The target is the YacB protein from Gammaproteobacteria: MMEVFWTMLASQDRKRIREYIAEQNLMAAIELDERIGYSASSLAGQPYKGRNGRVEGTRELVIHPHFVLVYEVDSQWGKVYILRVTAWHQKFRTS

The starting binder is an antibody Fv with heavy and light variable domains: VH: QVQLQESGPGLVKPSQTLSLTCSFSGFSLSDDDILAGWIRQPSGKGLEWLAYILSDDFKLYNPSLKSRLTISKDTSKNQVSLKITSVTAADTAVYFCARREHRGLDYWGQGTLVTVSS VL: DIQMTQSTSSLSASVGDRVTITCRASQRNIFFFAWYQQKPGKAVKLLIYSEDTLQSGVPSRFSGSGSGTDYTLTISSLQQEDFATYFCQQESPSTSTFGQGTKLEIK

Structure prediction before any mutation:
């Protein structure tokens, strides 16, 4: 079982998504936030189930019709880093 | 080559359960980048989204119909199914299955007509 | 829920015409927008995704634009095979909604 860590950027992405959706539908925001958390936690047991990401060295897990988790596996230290929560159709940029 | 084929009963009586199956070829429903969905179109009307199912069995339903819909998949058969309970004449439509990826609904079946009639 | 309105249900045009089809969302679209083509007896075809990006295999005479609530599909020089019904689609976190369609007919 790997240990899952949320980066500051990914935590900010998650917060921004929750706040934006809550302006329109509070229940949808809660449900999506729970889905985001569940999906990230599932990587502890299945760190390689996401596809190779658009950025070299990353992986992407589709969690929703509009969102992916962008993450990195550090197998040497048994860790998964959640790097971003981003729209599935948007290009991810690290710079 | 990606292909989708709907299969349905053609005619269903009111109050019964409508069951549909979609068979996929050219890709696997176990692919984490792929969702399957159902959309319907009543005669002379627009498209109405019904449901999506993700590779890990996470499901989304049209809220107005959620209490009557069940989407499921059988990955070993590469099939997705939809059930609609307690049908009425309003459920008469052409039913489409479709593949959803990051670019949207990129492949659709040709559709199957289901008529709800006494 | 977000409603999608295509103000024109039917549009007549001739081969060679420039055609614009419009779609309006009842609220701002924040996640996903696409255009689809439907012909009788054929599978529905994705034309444009993410507002303005052409799907592979779609002719360059098709283009999309828009943001917020107002979106357009443009065919720069109409061809015989372009007579069809066109649908817009938006997706929110919990729902997907289509416009009612615009039928493009031979004048």
């Amino acid at each position: 079982m790997m240990e899952v860590f949320w980066t500051m950027l990914a935590s900010q992405d998650r917060k921004r998504i929750r706040e934006y959706i809550a302006e329109q539908n509070l229940m949808a925001a809660i449900e999506l936030d729970e889905r985001i958390g569940y999906s990230a936690s599932s990587l502890a047991g299945q760190p390689y189930k996401g596809r190779n990401g658009r950025v070299e060295g990353t992986r992407e897990l589709v969690i929703h019709p509009h969102f992916v988790l962008v993450y990195e596996v550090d197998s040497q230290w048994g860790k998964v880093y959640i790097l971003r929560v981003t729209a599935w159709h948007q290009k991810f940029r690290t710079s | 080559q990606v292909q989708l084929q709907e299969s349905g009963p053609g005619l269903v009586k009111p109050s019964q359960t409508l069951s549909l199956t979609c068979s996929f070829s050219g890709f696997s429903l176990s692919d984490d980048d792929i969702l399957a969905g159902w959309i319907r179109q009543p005669s002379g009307k627009g498209l109405e989204w019904l449901a999506y199912i993700l590779s890990d069995d996470f499901k989304l339903y049209n809220p107005s119909l959620k209490s009557r819909l069940t989407i499921s998949k059988d990955t070993s058969k590469n099939q997705v199914s939809l059930k609609i309970t307690s049908v009425t004449a309003a459920d008469t439509a052409v039913y489409f299955c479709a593949r959803r990826e990051h670019r949207g609904l990129d492949y659709w079946g040709q559709g199957t007509l289901v008529t709800v009639s006494s | 829920d977000i409603q999608m309105t295509q103000s024109t249900s039917s549009l007549s045009a001739s081969v060679g015409d420039r055609v614009t089809i419009t779609c309006r969302a009842s609220q701002r679209n924040i996640f996903f927008f696409a255009w689809y083509q439907q012909k009788p007896g054929k599978a529905v075809k994705l034309l444009i995704y993410s507002e303005d990006t052409l799907q592979s295999g779609v002719p360059s005479r098709f283009s999309g634009s828009g943001s917020g609530t107002d979106y357009t599909l443009t065919i720069s020089s109409l061809q015989q095979e372009d007579f069809a019904t066109y649908f817009c689609q938006q997706e929110s976190p919990s729902t997907s909604t289509f416009g009612q369609g615009t039928k493009l007919e031979i004048k």

The site centers on target residues Ile63 to Phe67, where both chains meet: the heavy chain covers Ile63 to Pro65, and the light chain His66 and Phe67. Around them lie the target's Ile21, Trp88 and His89, and its positively charged Arg35 and Arg51.

All structures and binding outcomes here are computational predictions, not measurements. Numbering runs sequentially along each chain, and binder residues are marked heavy or light. Each variant is compared with its parent, the best design so far.

## Variant 1: heavy 56

Glutamine in place of heavy Asp56 is predicted to diminish binding. The aspartate forms a salt bridge with target Arg35, which a neutral amide cannot do. That loss is the likely cause, though the variant cannot be placed reliably.

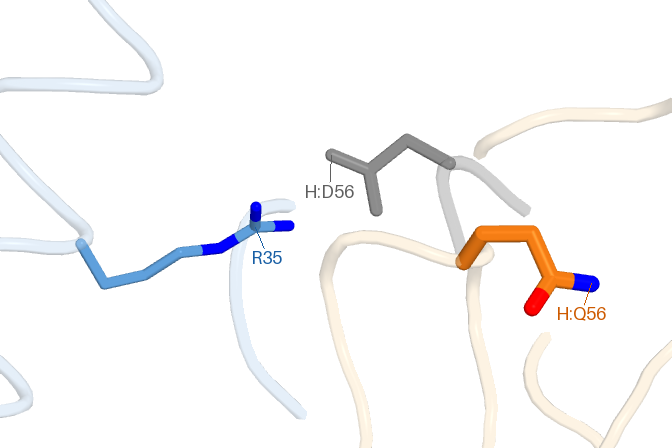
Glutamine (orange) in place of heavy Asp56 (gray), overlaid on the parent's pose, with target Arg35 (blue). Each close-up shows one of several predicted models, with close polar atoms joined by dashes; a bond that most other predictions lack is treated as absent in the text.

## Variant 2: heavy 100, light 30

With histidine in place of heavy Arg100 and aspartate in place of light Ile30, modelled binding hardly changes. Histidine rests against target Pro65 but lacks arginine's hydrogen bond to its backbone. Light position 30, previously without a stable contact, now touches target Tyr20 and hydrogen-bonds through its backbone to target His89 and Phe92. Gains and losses may cancel.

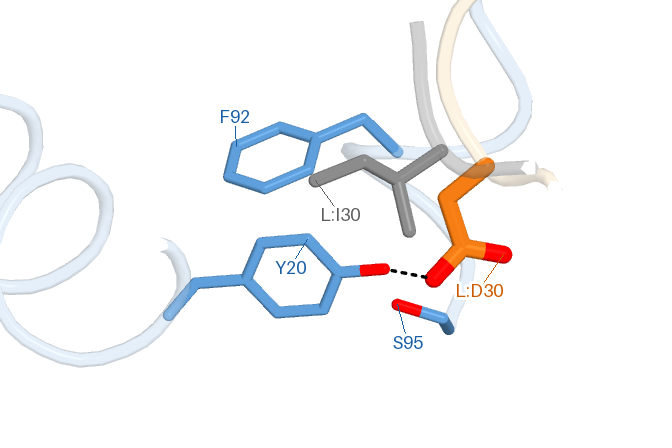
Aspartate in place of light Ile30, with target Tyr20, Phe92 and Ser95.

## Variant 3: light 91

Arginine in place of light Glu91 makes the modelled interaction much weaker. The glutamate lies against target His66 and hydrogen-bonds to it. A longer, positive side chain probably suits this central spot poorly, but no dependable pose confirms that.

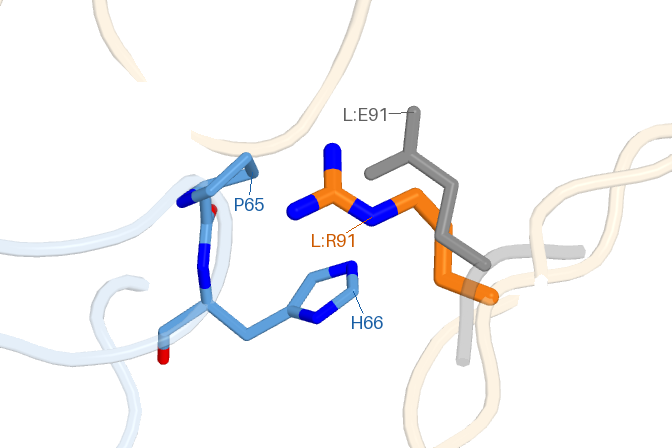
Arginine in place of light Glu91, overlaid on the parent's pose, with target Pro65 and His66.

## Variant 4: heavy 100

Tyrosine in place of heavy Arg100 leaves predicted binding about level. It trades the hydrogen bond to target Pro65's backbone for contact with that proline and a hydrogen bond to target His66, apparently an even exchange.

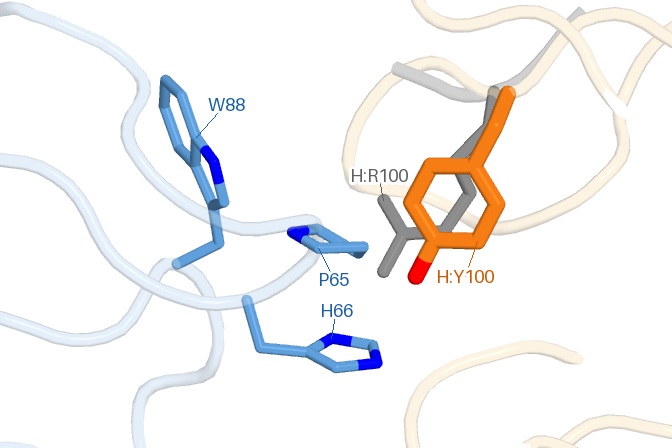
Tyrosine in place of heavy Arg100, with target Pro65, His66 and Trp88.

## Variant 5: heavy 32

Asparagine in place of heavy Asp32 is predicted to boost binding. Aspartate only grazes target Lys49, Gly50 and Val62, whereas asparagine hydrogen-bonds to the Lys49 backbone. An amide can donate a hydrogen bond where a carboxylate cannot, which may explain the gain. This variant becomes the parent.

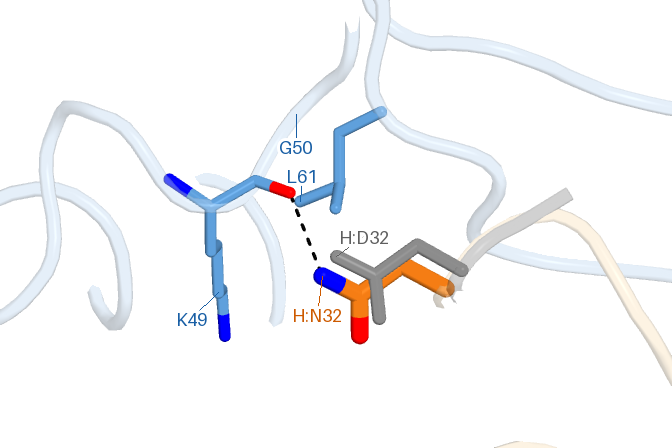
Asparagine in place of heavy Asp32, with target Lys49, Gly50 and Leu61.

## Variant 6: heavy 32 and 54

With phenylalanine in place of heavy Asn32 and glutamine in place of heavy Leu54, the modelled interaction gets weaker. Phenylalanine gives up the bond to target Lys49 to lean on target Arg51, Val62 and Trp88. Glutamine swaps packing against target Ile63 for a hydrogen bond to target Val62's backbone. The binder shifts, and heavy Asp33 loses its salt bridge to target Arg51. Either replacement could be responsible.

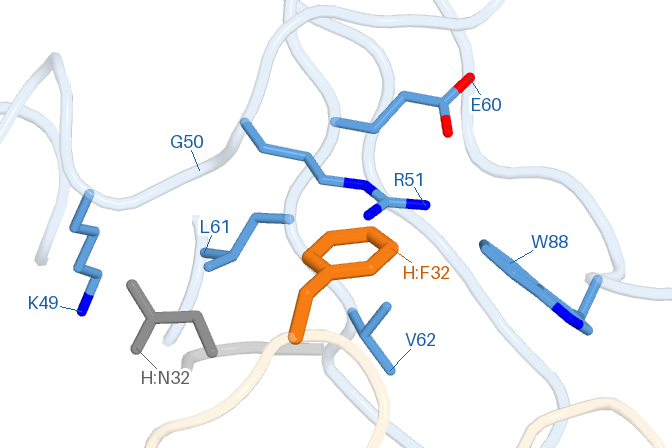
Phenylalanine in place of heavy Asn32, with target residues including Lys49, Arg51, Val62 and Trp88.

## Variant 7: heavy 60 and 100

Phenylalanine in place of heavy Leu60 and tyrosine in place of heavy Arg100 together diminish predicted binding. Both still touch target Pro65, and phenylalanine adds target His64, but the hydrogen bond to Pro65 disappears, as does one from light Asn29 to target Tyr20. Tyrosine alone is neutral in an earlier parent, so suspicion falls on the phenylalanine or the combination.

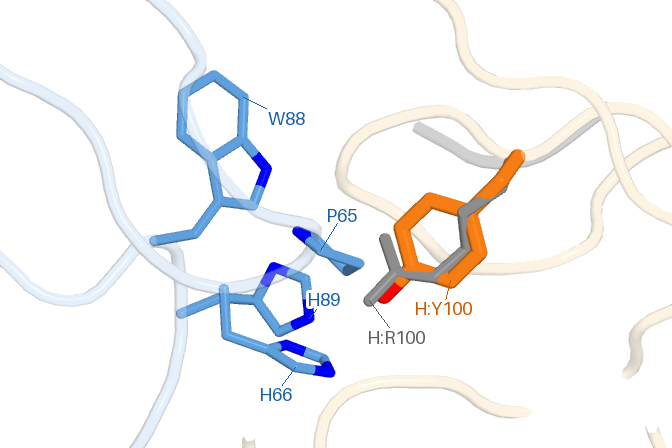
Tyrosine in place of heavy Arg100, with target Pro65, His66, Trp88 and His89.

## Variant 8: heavy 103, light 93

With lysine in place of heavy Arg103 and phenylalanine in place of light Pro93, the modelled interaction gets stronger. Neither residue at heavy 103 holds a lasting contact. Phenylalanine keeps proline's contact with target Ile21 and backbone hydrogen bond to target His64, and its ring also meets target Ala28, Leu32, His64 and Phe67. Covering this largely hydrophobic patch plausibly helps, although neither replacement is tested alone. Both carry forward.

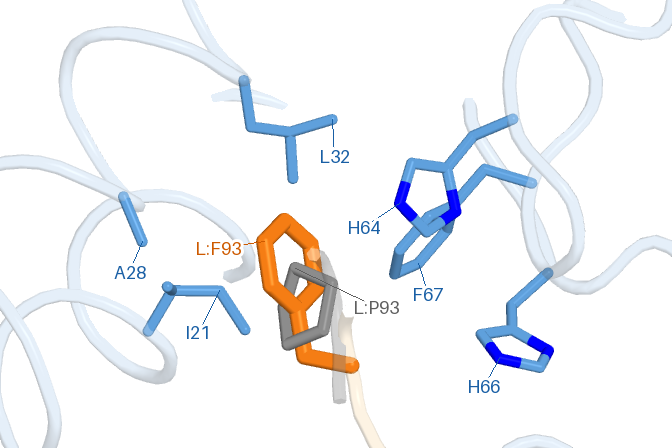
Phenylalanine in place of light Pro93, with target Ile21, Ala28, Leu32, His64, His66 and Phe67.

## Variant 9: heavy 100 and 103

Tyrosine in place of heavy Arg100, with glutamate in place of heavy Lys103, is predicted to diminish binding sharply. Tyrosine hydrogen-bonds to target His66 instead of Pro65, the binder moves, and light Ser92 loses its backbone bond to His66. Heavy 103 still has no stable contact, so any effect of its charge reversal is presumably indirect.

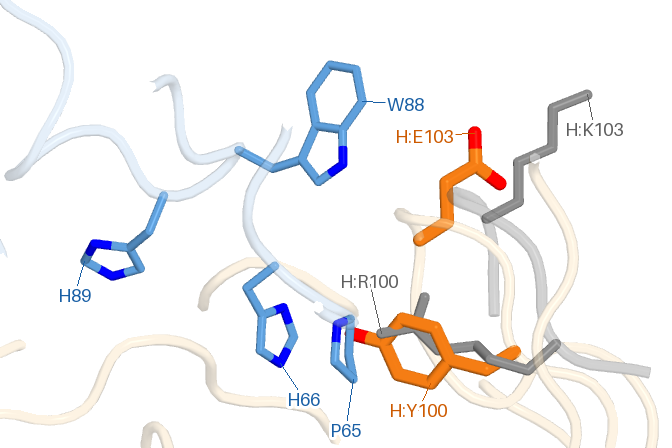
Tyrosine and glutamate in place of heavy Arg100 and Lys103, with target Pro65, His66, Trp88 and His89.

## Variant 10: heavy 33, light 32

Glutamine in place of heavy Asp33 and histidine in place of light Phe32 weaken the modelled interaction. Histidine preserves the contact with target His89. Glutamine gains a hydrogen bond to target Trp88 but forfeits the salt bridge to target Arg51. That may be the cost, even though heavy Asp31 now pairs with the arginine.

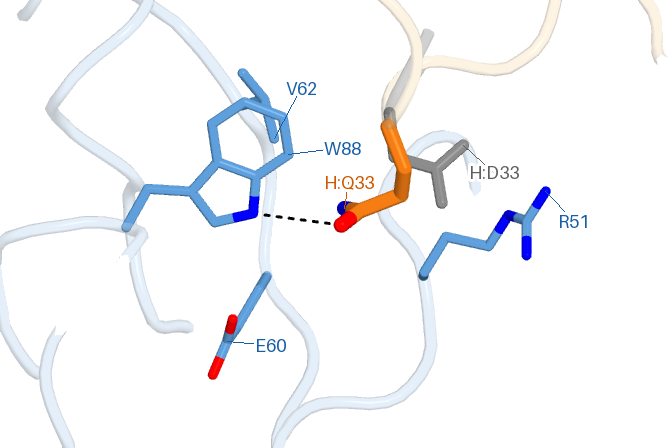
Glutamine in place of heavy Asp33, with target Arg51, Glu60, Val62 and Trp88.

## Variant 11: heavy 58

Tyrosine in place of heavy Phe58 has little effect on predicted binding. Either ring lies against target Arg35, and the hydroxyl seems to add nothing.

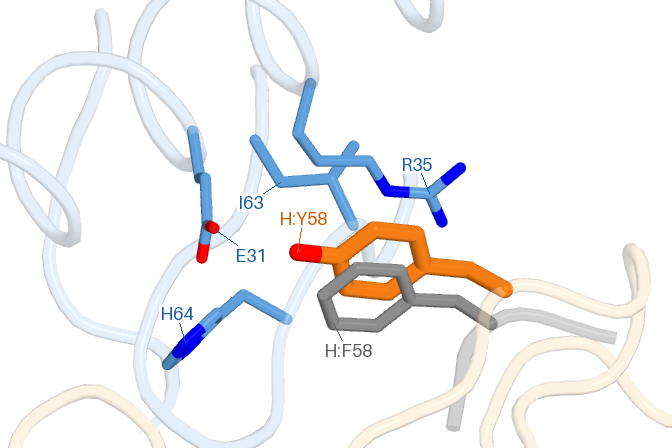
Tyrosine in place of heavy Phe58, with target Glu31, Arg35, Ile63 and His64.

## Variant 12: heavy 54 and 58

With phenylalanine in place of heavy Leu54 and alanine in place of heavy Phe58, the modelled interaction gets far weaker. In the parent, the leucine touches target Ile63 and His64, and the ring covers target Arg35. Crowding at the first position or lost packing at the second could matter, but the variant's pose is too uncertain to tell.

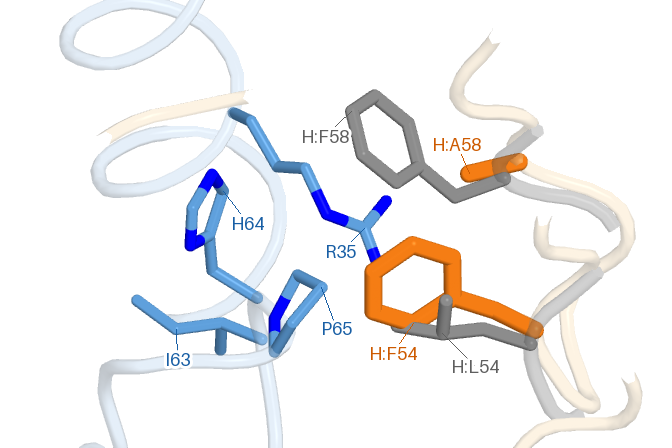
Phenylalanine and alanine in place of heavy Leu54 and Phe58, with target Arg35, Ile63, His64 and Pro65.

## Variant 13: heavy 101

Threonine in place of heavy Glu101 boosts predicted binding. Both merely brush target Trp88, so direct contacts do not explain it. Elsewhere, heavy His102 gains contact with target His89, and light Phe31 with target Ile21, suggesting an indirect effect. This is the new parent.

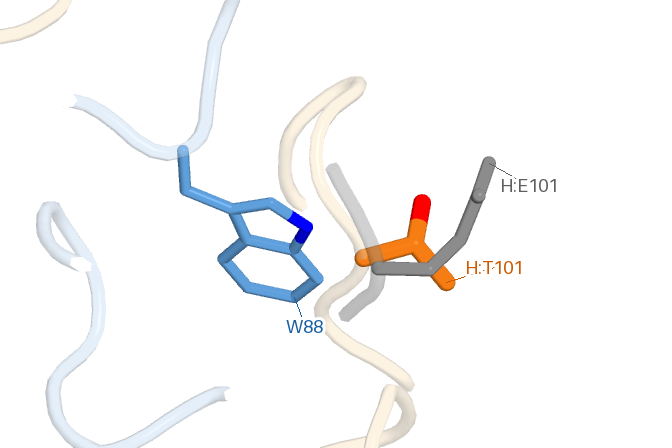
Threonine in place of heavy Glu101, with target Trp88.

## Variant 14: heavy 100, light 95

Leucine in place of heavy Arg100 and valine in place of light Thr95 greatly weaken the modelled interaction. Leucine touches target Pro65 and Trp88, but its side chain cannot keep arginine's hydrogen bond. Light 95 has no lasting contact either way. The lost bond may contribute, as may an effect of valine on loop shape.

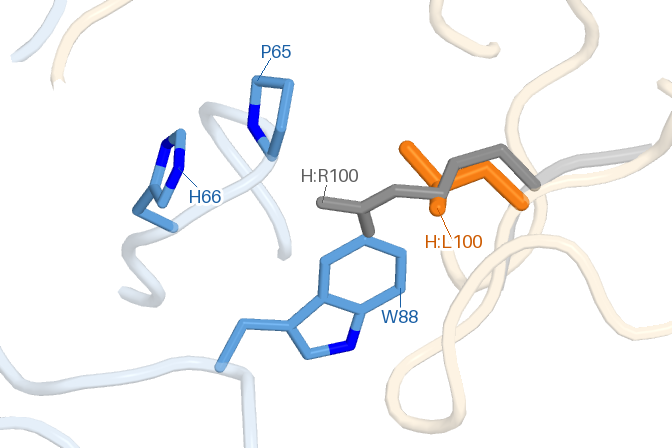
Leucine in place of heavy Arg100, with target Pro65, His66 and Trp88.

## Variant 15: heavy 54

Aspartate in place of heavy Leu54 is predicted to diminish binding greatly. It gains a salt bridge to target Arg35 but abandons target Ile63 and His64. Nonpolar packing on this strand appears to be worth more than another charge pair.

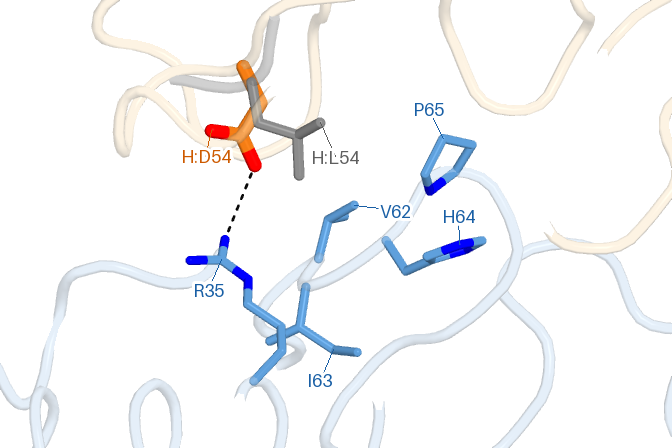
Aspartate in place of heavy Leu54, with target Arg35 and Val62 through Pro65.

## Variant 16: heavy 52, light 32

With tryptophan in place of heavy Tyr52 and asparagine in place of light Phe32, predicted binding falls steeply. Tryptophan, like tyrosine, scarcely reaches target Pro65, while asparagine loses most of phenylalanine's contact with target His89. The missing ring or the added bulk could be to blame.

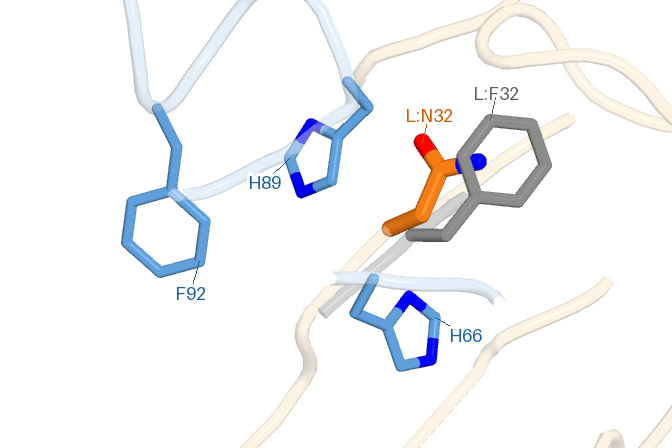
Asparagine in place of light Phe32, with target His66, His89 and Phe92.

## Variant 17: light 51

Serine in place of light Glu51 leaves the modelled interaction essentially unchanged. Both only skim target Lys91, and heavy His102 loses contact with target His89 at no evident cost. The parent stays.

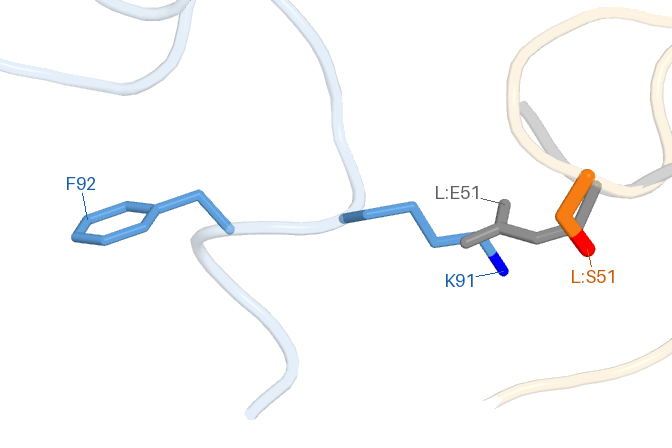
Serine in place of light Glu51, with target Lys91 and Phe92.

## What the predictions favor

The best design is variant 13: VH: QVQLQESGPGLVKPSQTLSLTCSFSGFSLSDNDILAGWIRQPSGKGLEWLAYILSDDFKLYNPSLKSRLTISKDTSKNQVSLKITSVTAADTAVYFCARRTHKGLDYWGQGTLVTVSS VL: DIQMTQSTSSLSASVGDRVTITCRASQRNIFFFAWYQQKPGKAVKLLIYSEDTLQSGVPSRFSGSGSGTDYTLTISSLQQEDFATYFCQQESFSTSTFGQGTKLEIK

It carries heavy Asn32, Thr101 and Lys103 and light Phe93, and is predicted to bind far more strongly than the start.

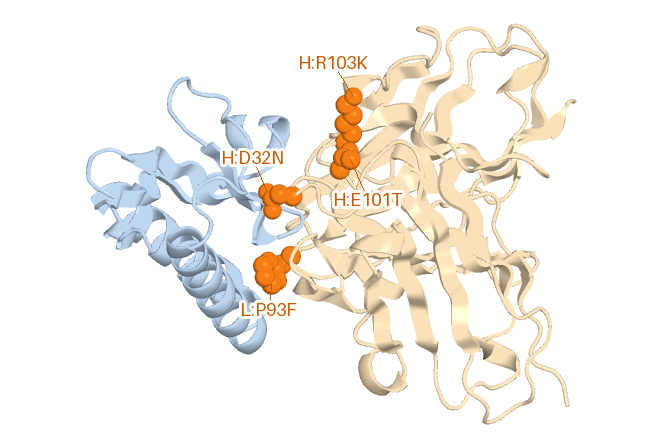
The final complex, with the target pale blue, the binder pale orange and side chains that differ from the start as orange spheres.

The predictions favor a hydrophobic center: an aromatic ring at light 93 against target Ile21, Ala28, Leu32 and Phe67, and leucine at heavy 54 against target Ile63 and His64. Rings also suit heavy 58, beside target Arg35, and probably light 32, beside target His89.

Around these, they favor acids at heavy 56 and probably heavy 33 for target Arg35 and Arg51, and glutamate at light 91 for target His66. Heavy 32 prefers a small amide that can reach the target backbone, at Val62 in the final model. Heavy 100 accepts hydrogen-bonding arginine or, as a lone replacement, tyrosine, and heavy 101 does better with threonine than glutamate.

They argue against arginine at light 91, aspartate at heavy 54, and neutralizing the acids that face the target's arginines.